Student: How does a nanobody hold on to a site made largely of hydrophobic side chains, with polar and charged groups around its rim? The target is an Fe2OG dioxygenase domain-containing protein from Nostoc sphaeroides.

Target sequence: MELGFVKKRIEKFVDIKFNSVLANLYRDGSDSNGWHSDNEKELGENPIIASLSLGASRKFKLRNNRNGENIDLILENGSLLIMAGSTQTYWKHTVPKTRQNVSPRINLTYRVVNNLNP

Starting nanobody: QVQLQESGGGLVQAGGSLRLSCTVSGRTDDTLASGWFRQAAGKGREFVAAMLKPGGNTYHTDSVKGRFTISKDSAKNTMYLQMNSLKPEDTAVYYCAHSIFQTVRPERVPYNNWGQGTQVTVSS

In silico complex, binder last:
Amino acid sequence: MELGFVKKRIEKFVDIKFNSVLANLYRDGSDSNGWHSDNEKELGENPIIASLSLGASRKFKLRNNRNGENIDLILENGSLLIMAGSTQTYWKHTVPKTRQNVSPRINLTYRVVNNLNP
Amino acid sequence: QVQLQESGGGLVQAGGSLRLSCTVSGRTDDTLASGWFRQAAGKGREFVAAMLKPGGNTYHTDSVKGRFTISKDSAKNTMYLQMNSLKPEDTAVYYCAHSIFQTVRPERVPYNNWGQGTQVTVSS
């Protein structure tokens, strides 16, 4: 399966085994994800987060909590974005709504969740 | 804010060497990738080399492998590009860059902070 191959390639690159994947479907421009950080307690300090985007391109914005710096990205089909270190401590991120006609997008967020209960 | 300043550019004869420096000021504890790019006159900016965290792995584009080496002095918050066996084709403005991201393809990292550039001119 292509997704299993991608996951293992990412794991080799970052030298870590992910035990969780979160899938988010953005059906059209009205679906969004508000400003947040991936900083749940079970992710631990300085989590490694791998975000794989499939389908339509969508804006991805980050804002620094301390100095207000902004980063604007467009996450296109097949793009991989890896975040690590203190990013989830000092940055929030969002996928904003858009009034443009866009096709569906799926985002796969790979994470390591401590004390995962099967 | 992260601020980057390149230095070490100049005029050098073919076959010669230069070492570029990129001094970083400001907050760096969220940096996952550091890289060098270059832009020749009339051309697009191209990837030269990168260093990724964690692990400190380095990557060099094929045209510079064996000739250029990216390195870091953490005590000085300085990244270097050692350029040996320089060719006229290496003539370009060289930029250093940082990112709070990384990817499996270092040339595809969305670098979010850039220096102002330093000119390297290699005469034949």

Tutor: It has to cover nonpolar surface without stranding polar groups away from water. Every structure and verdict here reflects how a prediction model sees the interface, and none is a laboratory measurement. Numbering is sequential along each chain, with no antibody scheme.

At the start, the binder's CDR3 lays Phe101 against target Leu62, Ile71, Leu73, Leu81 and Met83, while its Gln102 forms a backbone-to-backbone hydrogen bond with target Ile82. CDR1 reaches target Arg66 and Trp91, and CDR2 meets target Phe13. We compare each mutant with the parent sequence, meaning the best design up to that point.

Student: What happens with p.Pro54Val and p.Asn57Arg, both in CDR2?

Tutor: Predicted affinity is higher, and this mutant becomes the parent sequence. Neither original residue has a lasting contact. Val54 now rests against target Val14, while Arg57 lies along target Phe13 and hydrogen bonds to the backbone of Lys12 and Phe13. Binder Asp29 gains a hydrogen bond to target Ser86, although Leu52 and Gln102 leave Phe13 and Asn113 loses its bond to target Glu69. A better grip on this helix is a plausible cause, but neither mutation can take the credit alone.

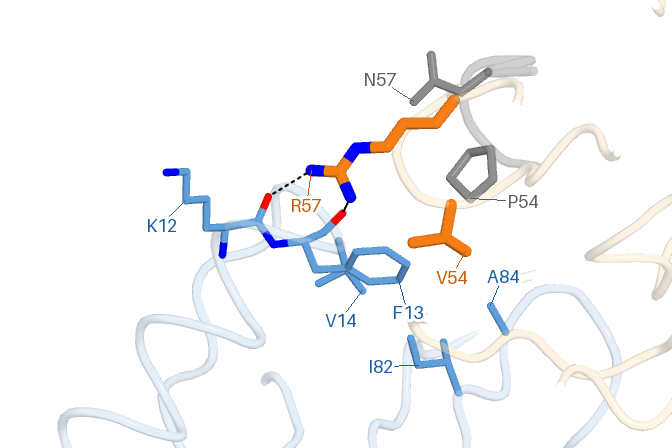
The p.Pro54Val and p.Asn57Arg mutations near target Lys12, Phe13 and Val14, with old side chains in gray, new ones in orange and target residues in blue. Here and below, any dashes link polar atoms that lie close in one sampled model; the text follows the consensus of the predictions, so the two can differ.

Student: What about p.Phe101His in CDR3?

Tutor: It is predicted to destabilize the complex greatly. Phenylalanine sits among the target's leucines, isoleucine and methionine, whereas with histidine the model cannot place the binder reliably. Histidine keeps a flat ring, but its nitrogens need hydrogen-bond partners, which those side chains probably cannot supply.

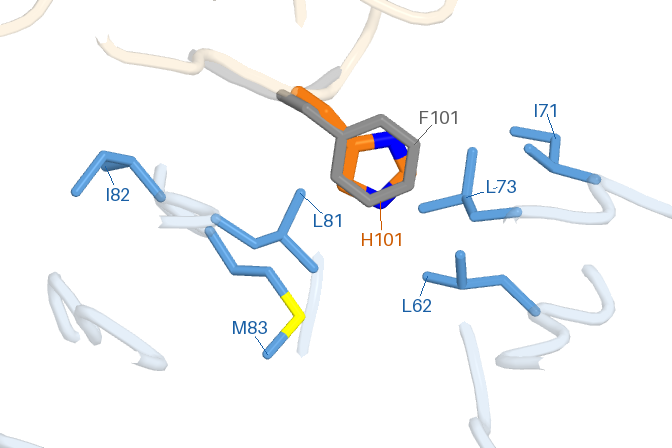
The p.Phe101His mutation amid target Leu62, Ile71, Leu73, Leu81 and Met83.

Student: And p.Val54Pro together with p.Val109Thr in CDR3?

Tutor: By the score, the pair is far inferior. The restored proline only grazes target Val14, and neither residue at 109 engages the target. CDR1 also shifts: Arg27 leaves target Tyr90, and Asp30 takes over from Asp29 in bonding to target Ser86. The weaker Val14 contact may matter, but Thr109 could also disturb its own loop.

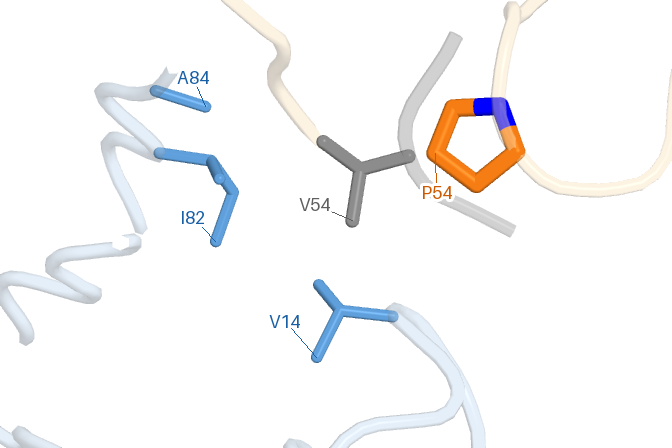
The p.Val54Pro mutation beside target Val14, Ile82 and Ala84.

Student: How does p.Phe101Arg fare with p.Pro110Leu, also in CDR3?

Tutor: Predicted affinity is much lower. The parent's Phe101 covers the hydrophobic patch and its Pro110 leans on target Leu73 and Leu81, but the mutant has no dependable binding geometry to inspect. Burying a charge there should be costly, which fits the histidine result, though Leu110 may contribute too.

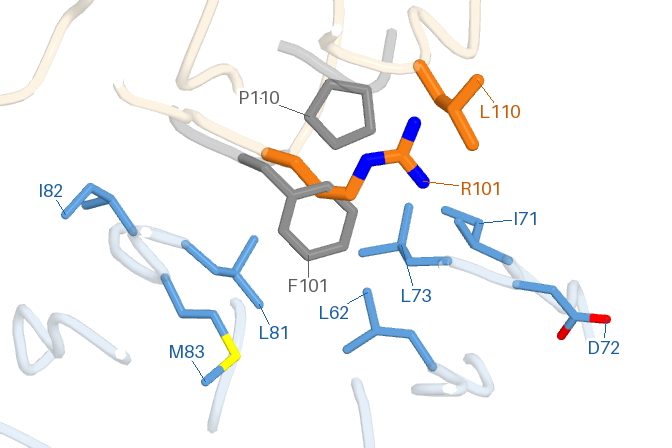
The p.Phe101Arg and p.Pro110Leu mutations near target Ile71, Leu73, Leu81 and Met83.

Student: What does p.Gly55Ala do in CDR2?

Tutor: It is predicted to be neutral, so the parent sequence stays. Glycine only brushes target Phe13 and Val14, and alanine's methyl group settles against Val14. There is apparently room for it, but little to gain.

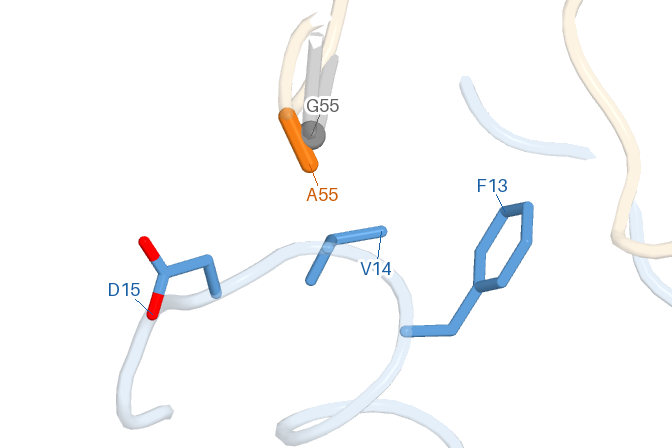
The p.Gly55Ala mutation beside target Phe13, Val14 and Asp15.

Student: Suppose we combine p.Asp30Asn in CDR1 with p.Phe101Ser?

Tutor: The combination is predicted to be deleterious. Asn30 rests against target Ser86, giving up aspartate's hydrogen bond to Trp91. Ser101 merely skims target Leu81 and Ile82, and binder Pro110 loses Leu81 as well. New polar contacts, from binder Arg108 to target Glu76 and from Asn112 to Glu69, do not make up the difference. Lost hydrophobic coverage is the likely cause, as with the other replacements at 101, although the two mutations are not separated.

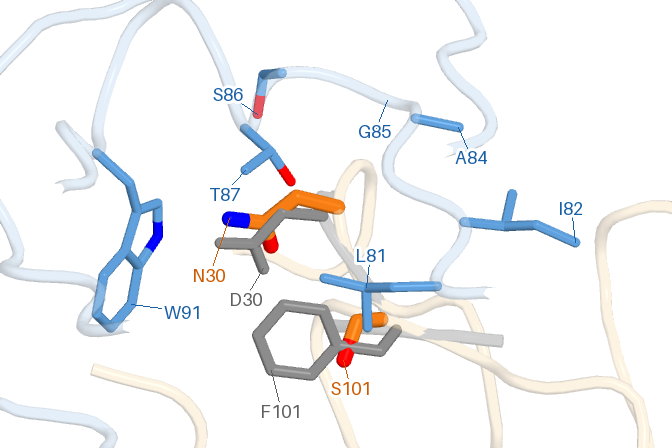
The p.Phe101Ser and p.Asp30Asn mutations near target Leu81, Ile82, Ser86 and Trp91.

Student: Binder Arg27 in CDR1 sits close to target Arg66. What comes of p.Arg27Asn?

Tutor: Predicted affinity is essentially unchanged, and Arg27 stays. Asparagine removes the meeting of positive charges and hardly reaches Arg66. It also gives up arginine's packing and hydrogen bond with target Tyr90, and binder Asp29 releases Ser86. Relief and loss may cancel, or both may be small.

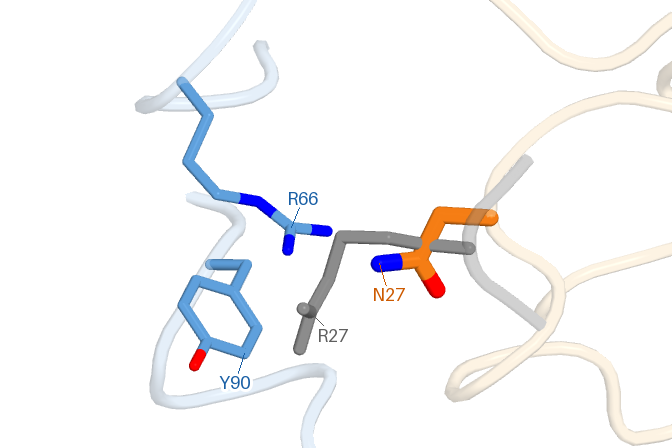
The p.Arg27Asn mutation beside target Arg66 and Tyr90.

Student: And p.Asn112Met in CDR3?

Tutor: The score puts it level with the parent sequence, so it is not kept. Asparagine touches target Ile71, and methionine reaches both Ile71 and Trp91. However, binder Ile100 loses Ile71, and Asp30 switches its hydrogen bonding from Trp91 to Ser86. The longer side chain seems to redistribute contacts without a net benefit.

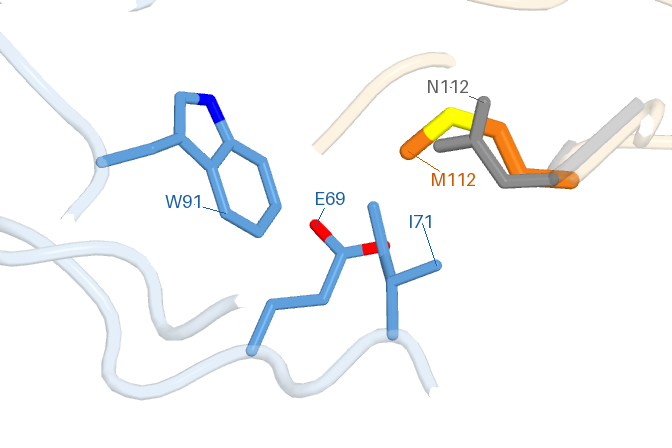
The p.Asn112Met mutation near target Glu69, Ile71 and Trp91.

Student: What is the effect of p.Pro110Thr?

Tutor: It is predicted to be neutral, and proline remains. Threonine keeps proline's contact with target Leu73 but not with Leu81. Elsewhere, binder Leu32 gains target Ile82, and Asp30 loses its bond to Trp91. This edge of the patch appears to tolerate a small polar residue.

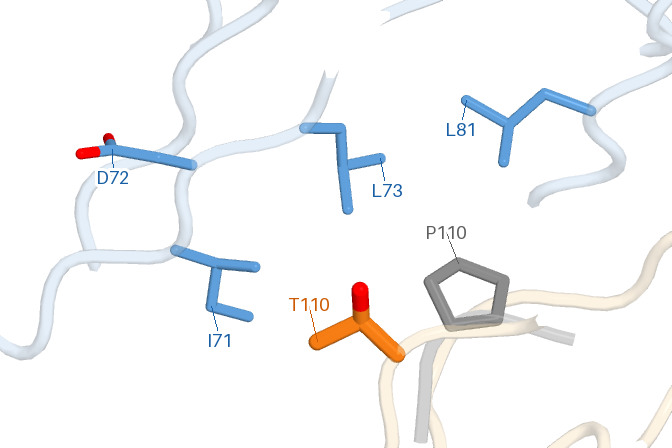
The p.Pro110Thr mutation beside target Ile71, Leu73 and Leu81.

Student: How about p.Thr103Arg in CDR3?

Tutor: This mutation is predicted to stabilize the complex, and it joins the parent sequence. Threonine has only glancing contact with target Phe13 and Leu80, whereas arginine lies against Leu81. Its long carbon chain can plausibly cover the leucine while the charged tip stays in water. Binder Leu32 also gains target Ile82, Leu52 regains Phe13, and Arg108 forms a salt bridge with Glu76, so some of the benefit may be indirect.

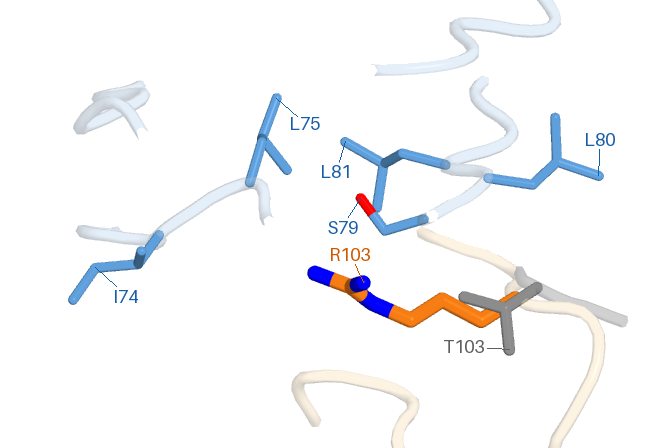
The p.Thr103Arg mutation near target Ile74, Leu80 and Leu81.

Student: What if p.Arg103Thr comes with p.Val104Pro next door?

Tutor: Predicted affinity hardly moves, so the parent sequence stands. Thr103 has only a faint contact with target Leu81, where arginine sits firmly. Pro104 meets target Phe13 and Leu80 just as valine does, and binder Gln102 regains Phe13. Since threonine was the less favored residue at 103, proline may be offsetting a loss.

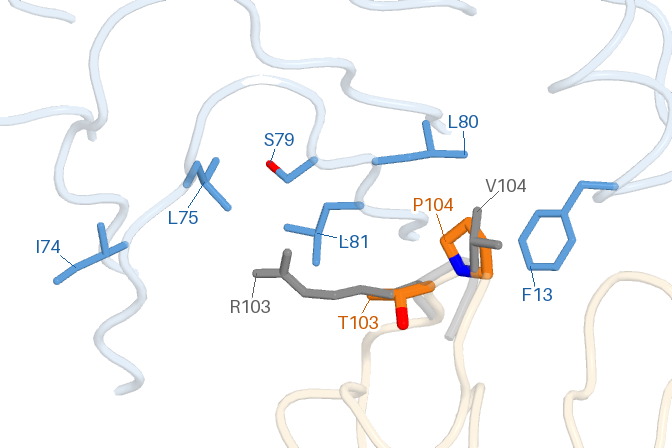
The p.Arg103Thr and p.Val104Pro mutations near target Phe13, Leu80 and Leu81.

Student: Back in CDR1, what does p.Arg27Tyr give?

Tutor: It is comparable by the score, and is not adopted. Tyrosine rests against target Arg66 without charge repulsion, but lacks arginine's contact and hydrogen bond with Tyr90. With arginine, asparagine and tyrosine all faring alike, this position seems permissive.

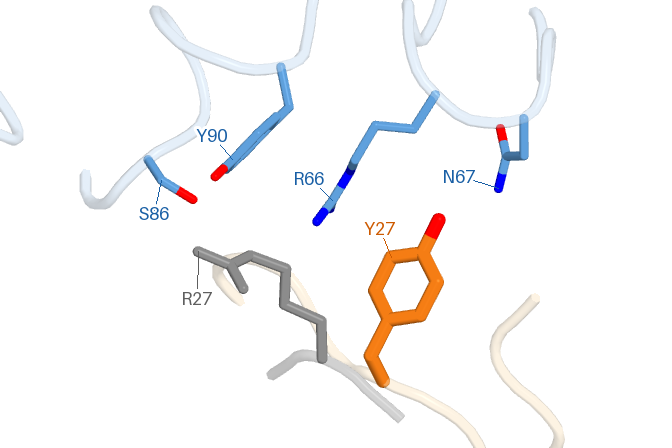
The p.Arg27Tyr mutation beside target Arg66, Asn67 and Tyr90.

Student: And p.Val104Pro by itself?

Tutor: That mutant is superior by the score and becomes the parent sequence. Proline has the same partners as valine, target Phe13 and Leu80, and binder Gln102 again picks up Phe13. Proline restricts the backbone, so it may hold CDR3 in a shape that suits the target's strand. It also helps explain the earlier tie, in which removing Arg103 apparently cancels this gain.

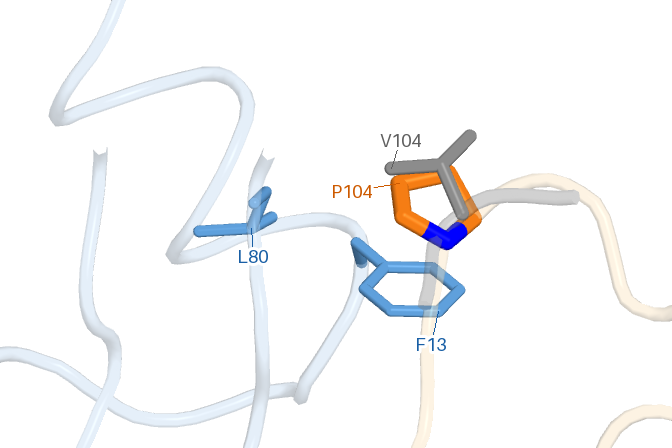
The p.Val104Pro mutation beside target Phe13 and Leu80.

Student: What about p.Arg105Asn, one step further along CDR3?

Tutor: The prediction is neutral, and arginine is retained. Neither side chain makes a persistent contact with the target, which probably explains why the charge matters so little.

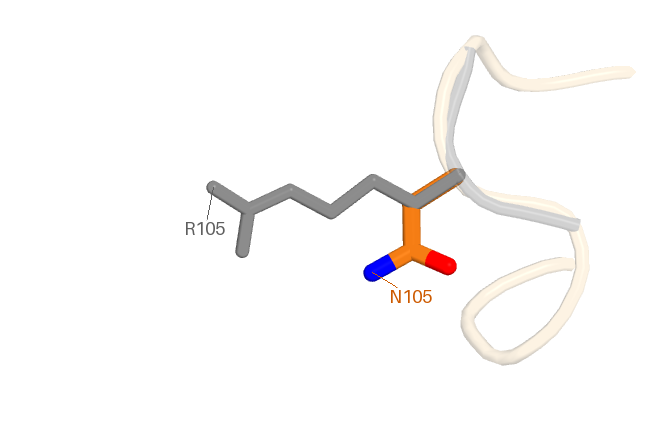
The p.Arg105Asn mutation, with no target residue close enough to be drawn.

Student: How do p.Thr28Asp in CDR1 and p.Tyr111Trp in CDR3 do together?

Tutor: They are predicted to destabilize the complex, and are dropped. Neither position holds on to the target before or after, so direct contacts do not explain it. Binder Asp29 loses its bond to target Ser86, and Leu52 and Gln102 come off Phe13. The loops may have shifted, but we cannot say which mutation is responsible.

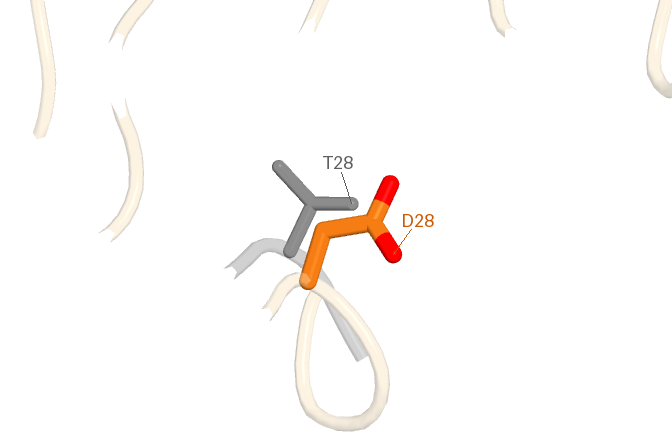
The p.Thr28Asp mutation, which has no target residue near enough to show.

Student: Which design comes out best overall?

Tutor: The one carrying p.Pro54Val, p.Asn57Arg, p.Thr103Arg and p.Val104Pro. Its predicted affinity is much higher than that of the starting nanobody, and its interface is modelled with confidence.

Final nanobody: QVQLQESGGGLVQAGGSLRLSCTVSGRTDDTLASGWFRQAAGKGREFVAAMLKVGGRTYHTDSVKGRFTISKDSAKNTMYLQMNSLKPEDTAVYYCAHSIFQRPRPERVPYNNWGQGTQVTVSS

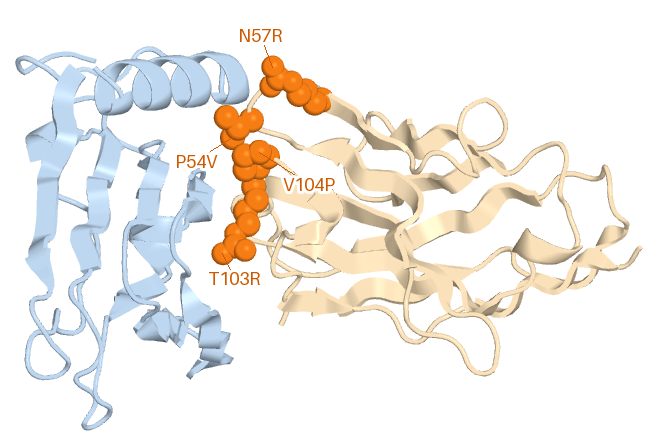
The whole final complex, with the target in pale blue, the binder in pale orange and the side chains that differ from the start as orange spheres.

Student: So what does this target want from a binder?

Tutor: The predictions favor a large nonpolar side chain at binder position 101, here phenylalanine, against target Leu62, Ile71, Leu73, Leu81 and Met83. Around it, the modelled interface keeps Ile100 on target Ile71 and Trp91, and Gln102 paired with the backbone of Ile82. Position 103 does better with a long arginine along target Leu81, and 104 with proline against Phe13 and Leu80. In CDR2, Val54 and Arg57 are favored as a pair, supplying hydrophobic contact and backbone hydrogen bonds to the target's Lys12 to Val14 stretch.

Binder positions 27, 55, 105, 110 and 112 tolerate the single mutations tried, without gain. The predictions argue most clearly against a polar or charged residue at 101. They also disfavor pairing Pro54 with Thr109, or Asp28 with Trp111, so a position away from the target is not necessarily free to change.